Target, a hemerythrin-like domain-containing protein from Rhodobacterales: MDDLDLKTRSGLPEALRVLLQDYPREAWEADPGFSGLVQFWLERHMMFRRLTEAMQTDAEAEMDGRLDREAMAPRLARMGNMLIEQLHGHHQIEDHHYFPVLSGLDQRLTRGFEILDRDHHAMDGLLDRFARSANGVLQGQTETGPFRDELLSFSGMLERHLHDEEDLIVPVILRHGAGGLG
Starting binder, a nanobody: QVQLVESGGGLVQAGDSLRLSCAASGRTSSISAMAWFRQAPGKEREFVAAINWKDGDTYYADSVRGRFTISKDNAKNTVNLRMNSLKSEDTAIYYCAAQVGPSYIIFPGHDFYGYWGQGTQVTVSS

Structure prediction before any mutation:
Amino acid sequence: MDDLDLKTRSGLPEALRVLLQDYPREAWEADPGFSGLVQFWLERHMMFRRLTEAMQTDAEAEMDGRLDREAMAPRLARMGNMLIEQLHGHHQIEDHHYFPVLSGLDQRLTRGFEILDRDHHAMDGLLDRFARSANGVLQGQTETGPFRDELLSFSGMLERHLHDEEDLIVPVILRHGAGGLG
Amino acid sequence: QVQLVESGGGLVQAGDSLRLSCAASGRTSSISAMAWFRQAPGKEREFVAAINWKDGDTYYADSVRGRFTISKDNAKNTVNLRMNSLKSEDTAIYYCAAQVGPSYIIFPGHDFYGYWGQGTQVTVSS
């Protein structure tokens, strides 16, 4: 079995993406089941992406001399803490409520939810590393460049996770409905 | 709920030292970070120092680095601020703050702390 850890995988195996043949990404918004929970879920994922992109933009601007560190610091603190709090809460709801229900809807996909659950466990360490790097910048102990590198590494792993999660959960919900998700 | 009570403020001379203490009570097992902030008359609250409750890592505002030391006492659920080489610009009301839940970032902005003490006055005369 290929190594499917968050750090190394390039995507979920084709066997775990079987429903995408019937529910390709470009058809999601037109699907009768797209409203409600799916829309909310994807909007939350976009928020996480926007927060990492905004912090990257600020870090690069500071490195280029277009943004003072004093101006960057409160923005980094606000956006970083929002990402940490909102992502953690999102994963808690998924782990305790959504994933148990969704994993029971199609036996072929059970392992996909196990992989995503492993991702959430890894996220505590990733968020801690991100937070320590951010605090290093705020304390003047780390240059912005090394922080930007840590942010890019975190953002890449987050994007891997979010993309794979979307590929797994959206087709399941469109096919089976959201009723059991309460 | 977490309740925070500061003590140790007072009037001192420039160059003196002072120790502030903050006792936490209630649901203290969920505390992830504690911090000190201060507010001079007519100014916004500003970050002074913070400590990560789990690993003890500390963070300081530039204006106090090297002069102030934050520390914790897990047995008493207290956080302390030892303030050395005090200056007149250190005059302020000092507030203890706590964050609960996951706290992978300790940052200077007060928006991140959900619980606050009543404050204790520190006055440094020249």

The nanobody addressed two helical stretches of the target, residues 76 to 88 and 128 to 139. Together they offered small residues (Ala77, Gly80, Ala131), greasy ones (Ile84, Leu138), polar ones (Asn81, Asn135, Gln139) and charges of both signs (Arg78, Arg132, Glu85, Asp128). Most contacts in the starting model came from CDR3, with CDR2 reaching Arg132, Asn135 and Gln139. At the edge of CDR2, Tyr60 and Arg65 hydrogen-bonded to Gln139, Tyr60 through its backbone. Binder numbering is sequential along the chain, not an antibody scheme.

All structures here are models, and each verdict on binding is a computed prediction, not a measurement. Each variant was compared with the template, meaning the best design up to that point.

The first variant was D57N/I106P/F107N, and it was predicted to weaken binding by a large margin. In the template, Asp57 in CDR2 formed a salt bridge with target Arg132. In CDR3, the backbone of Ile106 hydrogen-bonded to Asn135, while Phe107 lay against Ala77. The variant's model was too uncertain to show what replaced these contacts. One likely factor is that asparagine, being neutral, cannot form Asp57's salt bridge, though the three substitutions were not separated. The template stayed as it was.

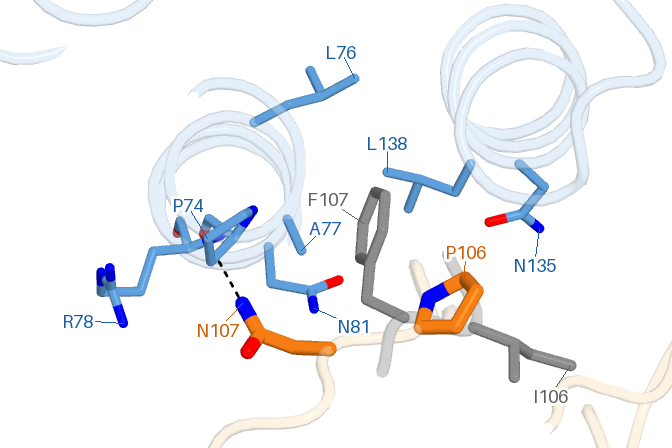
Close-up of I106P and F107N, with old side chains in gray, new ones in orange and target residues, including Ala77, Asn81 and Asn135, in blue. These views use one predicted model apiece and draw its polar contacts as dashes; a bond that most other predictions lack is treated as absent in the text.

Next came Y59L/P108L, one substitution in CDR2 and one in CDR3. Binding was predicted to weaken, so neither was kept. Tyr59 had rested on target Asn135 and Gln139, whereas Pro108 only grazed Leu138. No reliable placement emerged for either leucine. Leucine lacks tyrosine's aromatic ring, which may have mattered at position 59, but the pair was tested only together.

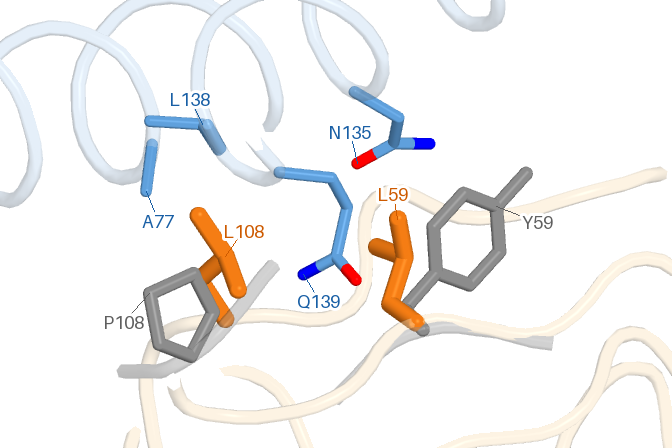
Close-up of Y59L and P108L laid onto the earlier design's pose, near target residues Asn135, Leu138 and Gln139.

Y104N/F107I changed two aromatic residues of CDR3. This variant, too, was predicted to weaken binding, and the template was retained. Tyr104 had packed against target Leu127 and Asp128, and Phe107 against Ala77. The new contacts could not be read with confidence. Asparagine is much smaller than tyrosine and probably covered less of the surface, although the contribution of F107I remains unknown.

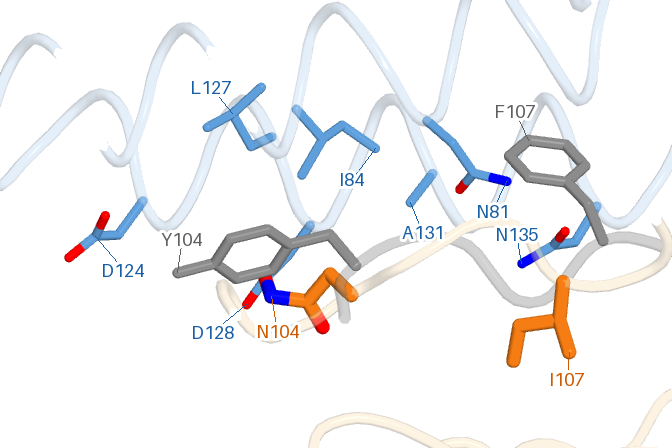
Close-up of Y104N and F107I, with target residues including Leu127, Asp128 and Asn135.

The CDR2 variant D55E/T58P/Y59K was predicted to weaken binding and was set aside. Asp55 had formed a salt bridge with target Arg132, Thr58 had no stable contact, and Tyr59 covered Asn135 and Gln139. The model did not settle on a trustworthy arrangement for the new residues. Glutamate keeps aspartate's charge, so loss of charge is not an obvious explanation. Lysine's lack of an aromatic ring at position 59 is a plausible one, but not an isolated one.

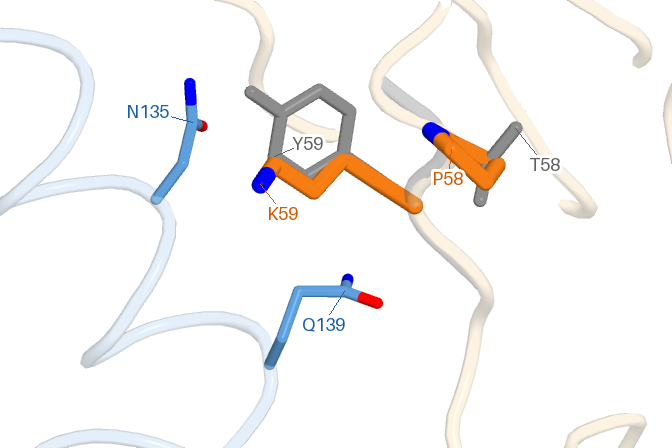
Close-up of T58P and Y59K laid onto the earlier design's pose, near target residues Asn135 and Gln139.

With Y104A/P108V, the prediction was again weaker binding, and the template did not change. Tyr104 still packed on target Leu127 and Asp128 in the template, and Pro108 made only slight contact with Leu138. The variant's own contacts were unresolved. Alanine removes nearly all of tyrosine's side chain, which probably left less to cover the target there. P108V may also have contributed.

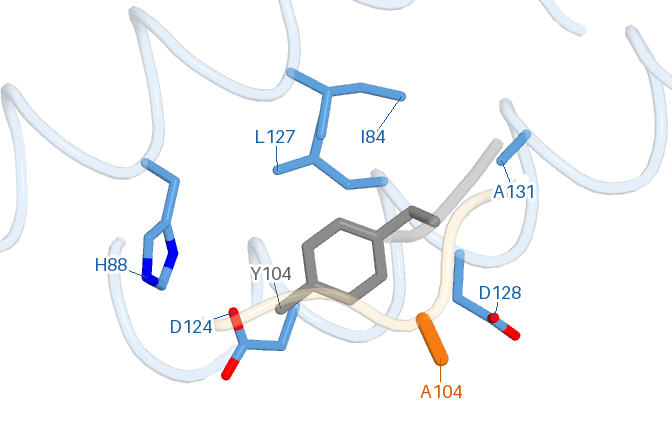
Close-up of Y104A laid onto the earlier design's pose, with target residues including Leu127, Asp128 and Ala131.

Y104R tested the same CDR3 position alone, and it was predicted to strengthen binding. Tyr104's packing on target Leu127 and Asp128 gave way to a broader set of contacts: Arg104 packed on Ile84, Asp124, Leu127 and Asp128, and formed salt bridges with both aspartates. The positive charge of arginine suits this acidic patch, which probably explains the gain. Arg104 was carried forward into the template.

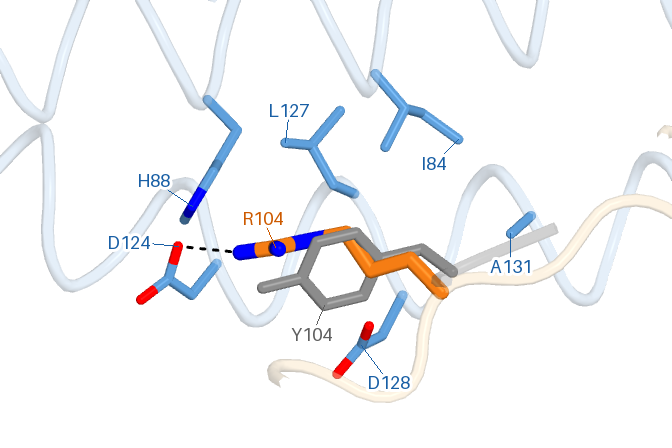
Close-up of Y104R, with target residues including Asp124, Leu127 and Asp128.

On that new template, Y59L/I105Q was predicted to weaken binding by a large margin, and it was dropped. Tyr59 in CDR2 packed on target Asn135 and Gln139, while the backbone of Ile105 in CDR3 hydrogen-bonded to Asn135. Neither replacement could be placed with confidence. Leu59 again lacked the aromatic ring, a possible cause, but I105Q changed a greasy side chain to a polar one at the same time.

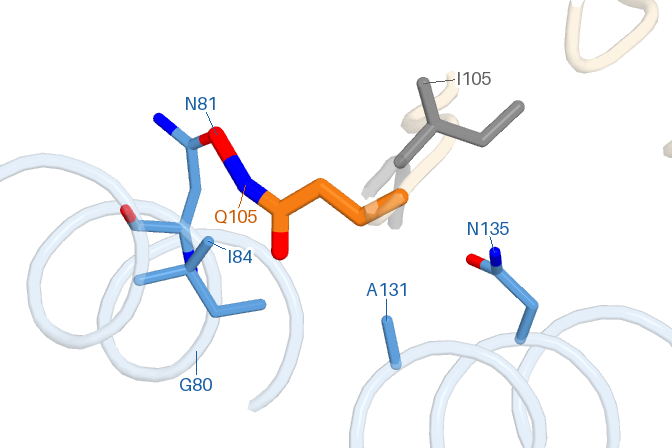
Close-up of I105Q, with target residues including Asn81, Ile84, Ala131 and Asn135.

T58S/I105L paired two mild substitutions, yet binding was predicted to weaken greatly. The template therefore kept Thr58, which made only marginal contact with target Gln139, and Ile105, whose backbone hydrogen-bonded to Asn135. The variant's interface was not modelled reliably. Serine resembles threonine and leucine resembles isoleucine, so the contacts do not explain so large a drop.

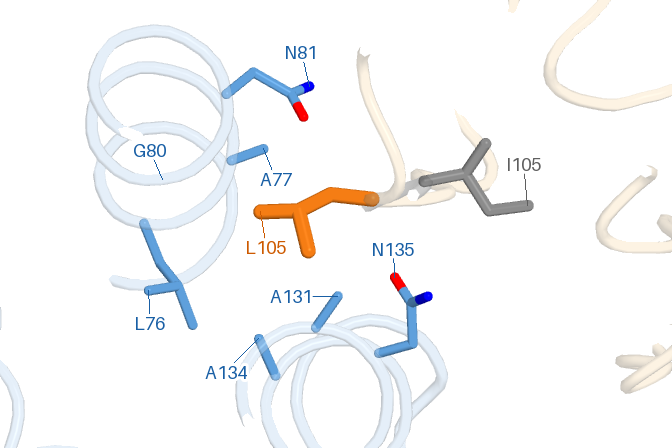
Close-up of I105L, with target residues including Asn81, Ala131 and Asn135.

Q99H/R104Y/F107L made three changes in CDR3 and was predicted to strengthen binding. Gln99 had made no stable contact; His99 hydrogen-bonded to target Glu85. Tyr104 gave up arginine's salt bridges with Asp124 and Asp128, packing instead on Asp128, Ala131 and Arg132. Leu107 kept the backbone hydrogen bond to Asn135 but lost Phe107's packing on Leu138 and Gln139. Elsewhere, Tyr59 gained packing on Leu138 and a side-chain hydrogen bond to its backbone, and Ile106 packed on Asn81. These new contacts may have outweighed the lost salt bridges. All three substitutions entered the template, with no way to divide the credit.

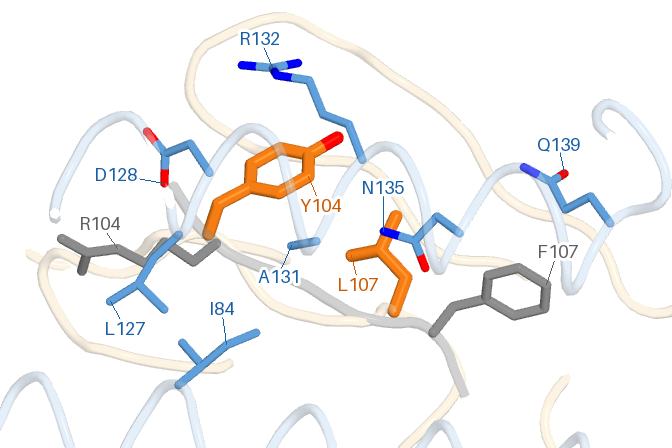
Close-up of R104Y and F107L, with target residues including Asp128, Ala131, Arg132 and Asn135.

I105V/I106L/P108V was predicted to weaken binding, leaving the template intact. Here the whole pose shifted. Val105 packed on target Ile84, Leu127 and Asp128, but Ile105's backbone hydrogen bond to Asn135 was gone. Leu106 and Val108 each made a backbone bond to Asn135, while Ile106's packing on Ala77, Gly80, Asn81, Ala131 and Ala134 disappeared. Tyr59 exchanged its contacts with Asn135 and the Leu138 backbone for a hydrogen bond to Arg132. Asp55 also lost its salt bridge with Arg132, a plausible cost that the new contacts did not repay.

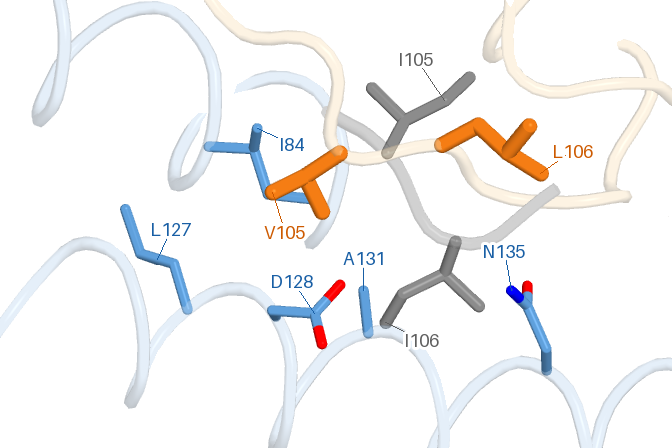
Close-up of I105V and I106L, with the old binder laid onto the new pose near target residues including Ile84, Leu127 and Asn135.

G109N, a single CDR3 substitution, was predicted to weaken binding and was not adopted. Gly109 had sat at the fringe of target Ala77 and Asn81; Asn109 had no stable contact. The losses appeared elsewhere: Arg65 no longer hydrogen-bonded to Gln139, and Tyr104 moved off Ala131 and Arg132 while gaining Ile84. Glycine is unusually flexible, so adding a side chain here may have disturbed the loop.

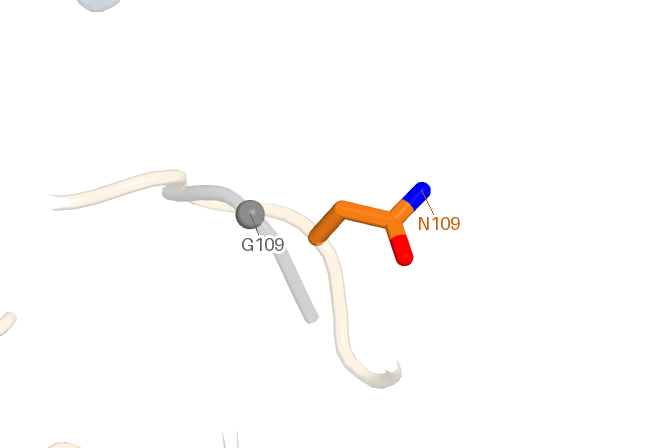
Close-up of G109N, with the old binder laid onto the new pose and no target residue close enough to be drawn.

I106S/P108V/F112N altered three CDR3 positions, and the predicted result was much weaker binding. The template kept Ile106, which packed on target Ala77, Gly80, Asn81, Ala131 and Ala134 and made a backbone hydrogen bond to Asn81. It also kept Phe112, which packed on Asn81, Met82 and Glu85, and the lightly engaged Pro108. The new contacts were unclear. Serine and asparagine are smaller and more polar than the residues they replaced, which probably reduced greasy packing, but the effects cannot be separated.

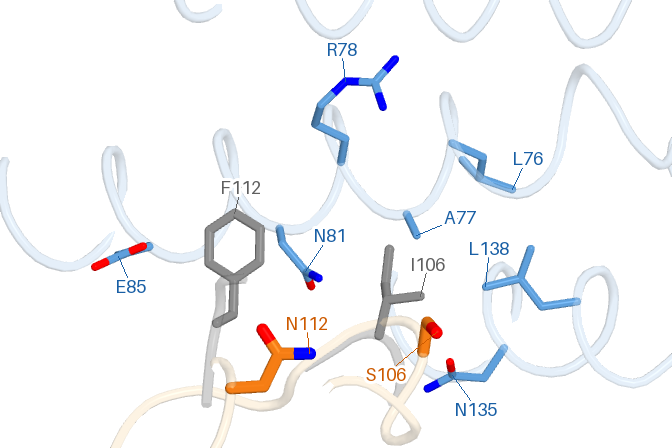
Close-up of I106S and F112N, with target residues including Ala77, Asn81 and Glu85.

D55G/Y59D/G109F was likewise predicted to weaken binding by a wide margin, and none of it was retained. Asp55 had bridged to target Arg132. Tyr59 had packed on Asn135, Leu138 and Gln139, with a side-chain hydrogen bond to the backbone of Leu138. Gly109 had only brushed Ala77 and Asn81. What followed could not be modelled dependably. Glycine has no charge with which to replace Asp55's salt bridge, one likely factor among three changes.

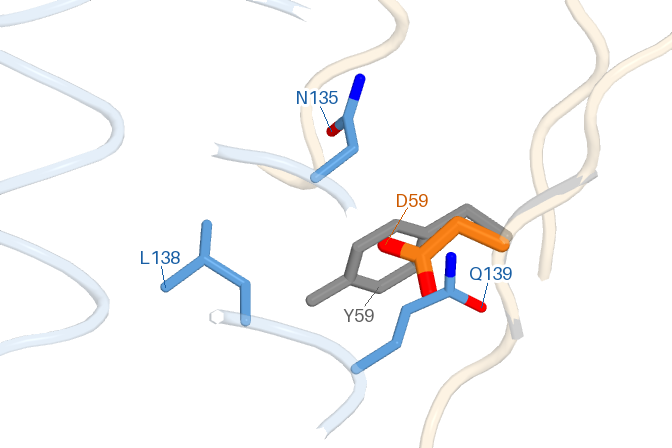
Close-up of Y59D laid onto the earlier design's pose, near target residues Asn135, Leu138 and Gln139.

I105P isolated position 105 in CDR3 and was predicted to weaken binding greatly, so Ile105 remained. The backbone hydrogen bond to target Asn135 survived the substitution, but Tyr59 lost both its packing on Leu138 and its hydrogen bond to that residue's backbone. Proline's rigid ring may have forced the loop into a less suitable shape, though the contacts alone do not account for the size of the drop.

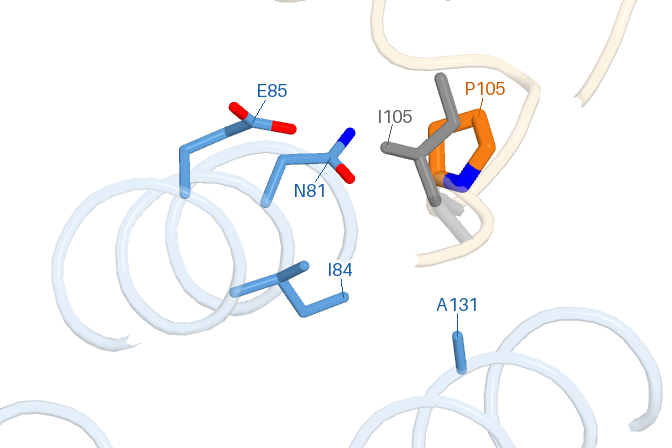
Close-up of I105P, with target residues Asn81, Ile84, Glu85 and Ala131.

S29F/H110G joined a CDR1 substitution to one in CDR3, and it was predicted to strengthen binding. Neither Ser29 nor His110 had a stable contact with the target, and neither did Phe29 or Gly110. The contacts therefore do not explain the gain; an indirect effect within the nanobody is possible. Both substitutions were carried forward together.

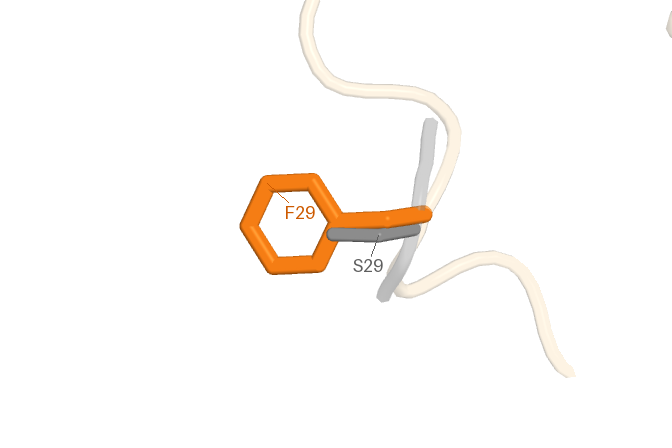
Close-up of S29F, with no target residue close enough to be drawn.

That last variant was the best design overall. It differed from the starting nanobody by S29F, Q99H, F107L and H110G, with tyrosine back at position 104, and was predicted to bind far more strongly.
Best design: QVQLVESGGGLVQAGDSLRLSCAASGRTFSISAMAWFRQAPGKEREFVAAINWKDGDTYYADSVRGRFTISKDNAKNTVNLRMNSLKSEDTAIYYCAAHVGPSYIILPGGDFYGYWGQGTQVTVSS

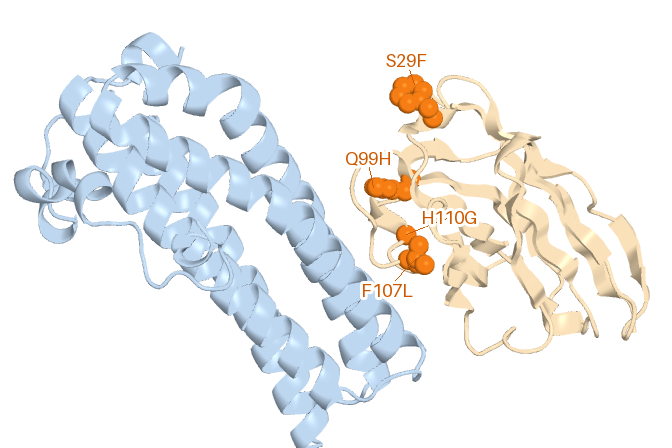
The whole complex, with the target in pale blue, the binder in pale orange and the side chains that differ from the start as orange spheres.

For this target, the predictions favored a greasy CDR3 center framed by polar and aromatic contacts. Ile106 packed among Ala77, Gly80, Asn81, Ala131 and Ala134, and Phe112 packed on Asn81, Met82 and Glu85. Polar or rigid replacements at 106 and asparagine at 112 appeared only in weaker combinations. Ile105 was the clearest position to preserve: proline alone was predicted to be costly, and glutamine, leucine and valine all fell within weaker combinations.

Position 104 wanted a large side chain. Arginine, tested alone, suited Asp124 and Asp128, and tyrosine also served in the best design, while alanine and asparagine appeared only in weaker variants. Tyr59 is best kept aromatic for Asn135, Leu138 and Gln139, since leucine, lysine and aspartate all accompanied losses, though never alone. His99 offered a polar partner for Glu85, and Leu107 was compatible with the best design, but neither was tested separately.

Gly109 is better left without a side chain, as the asparagine variant suggested. Changes at Pro108 always accompanied weaker predictions, but always alongside other substitutions. An acidic residue at 55 could pair with Arg132 in earlier models, yet that bridge was absent from the final interface, where Asp111 paired with Arg78 instead. Its importance therefore remains uncertain, as does the reason S29F/H110G helped.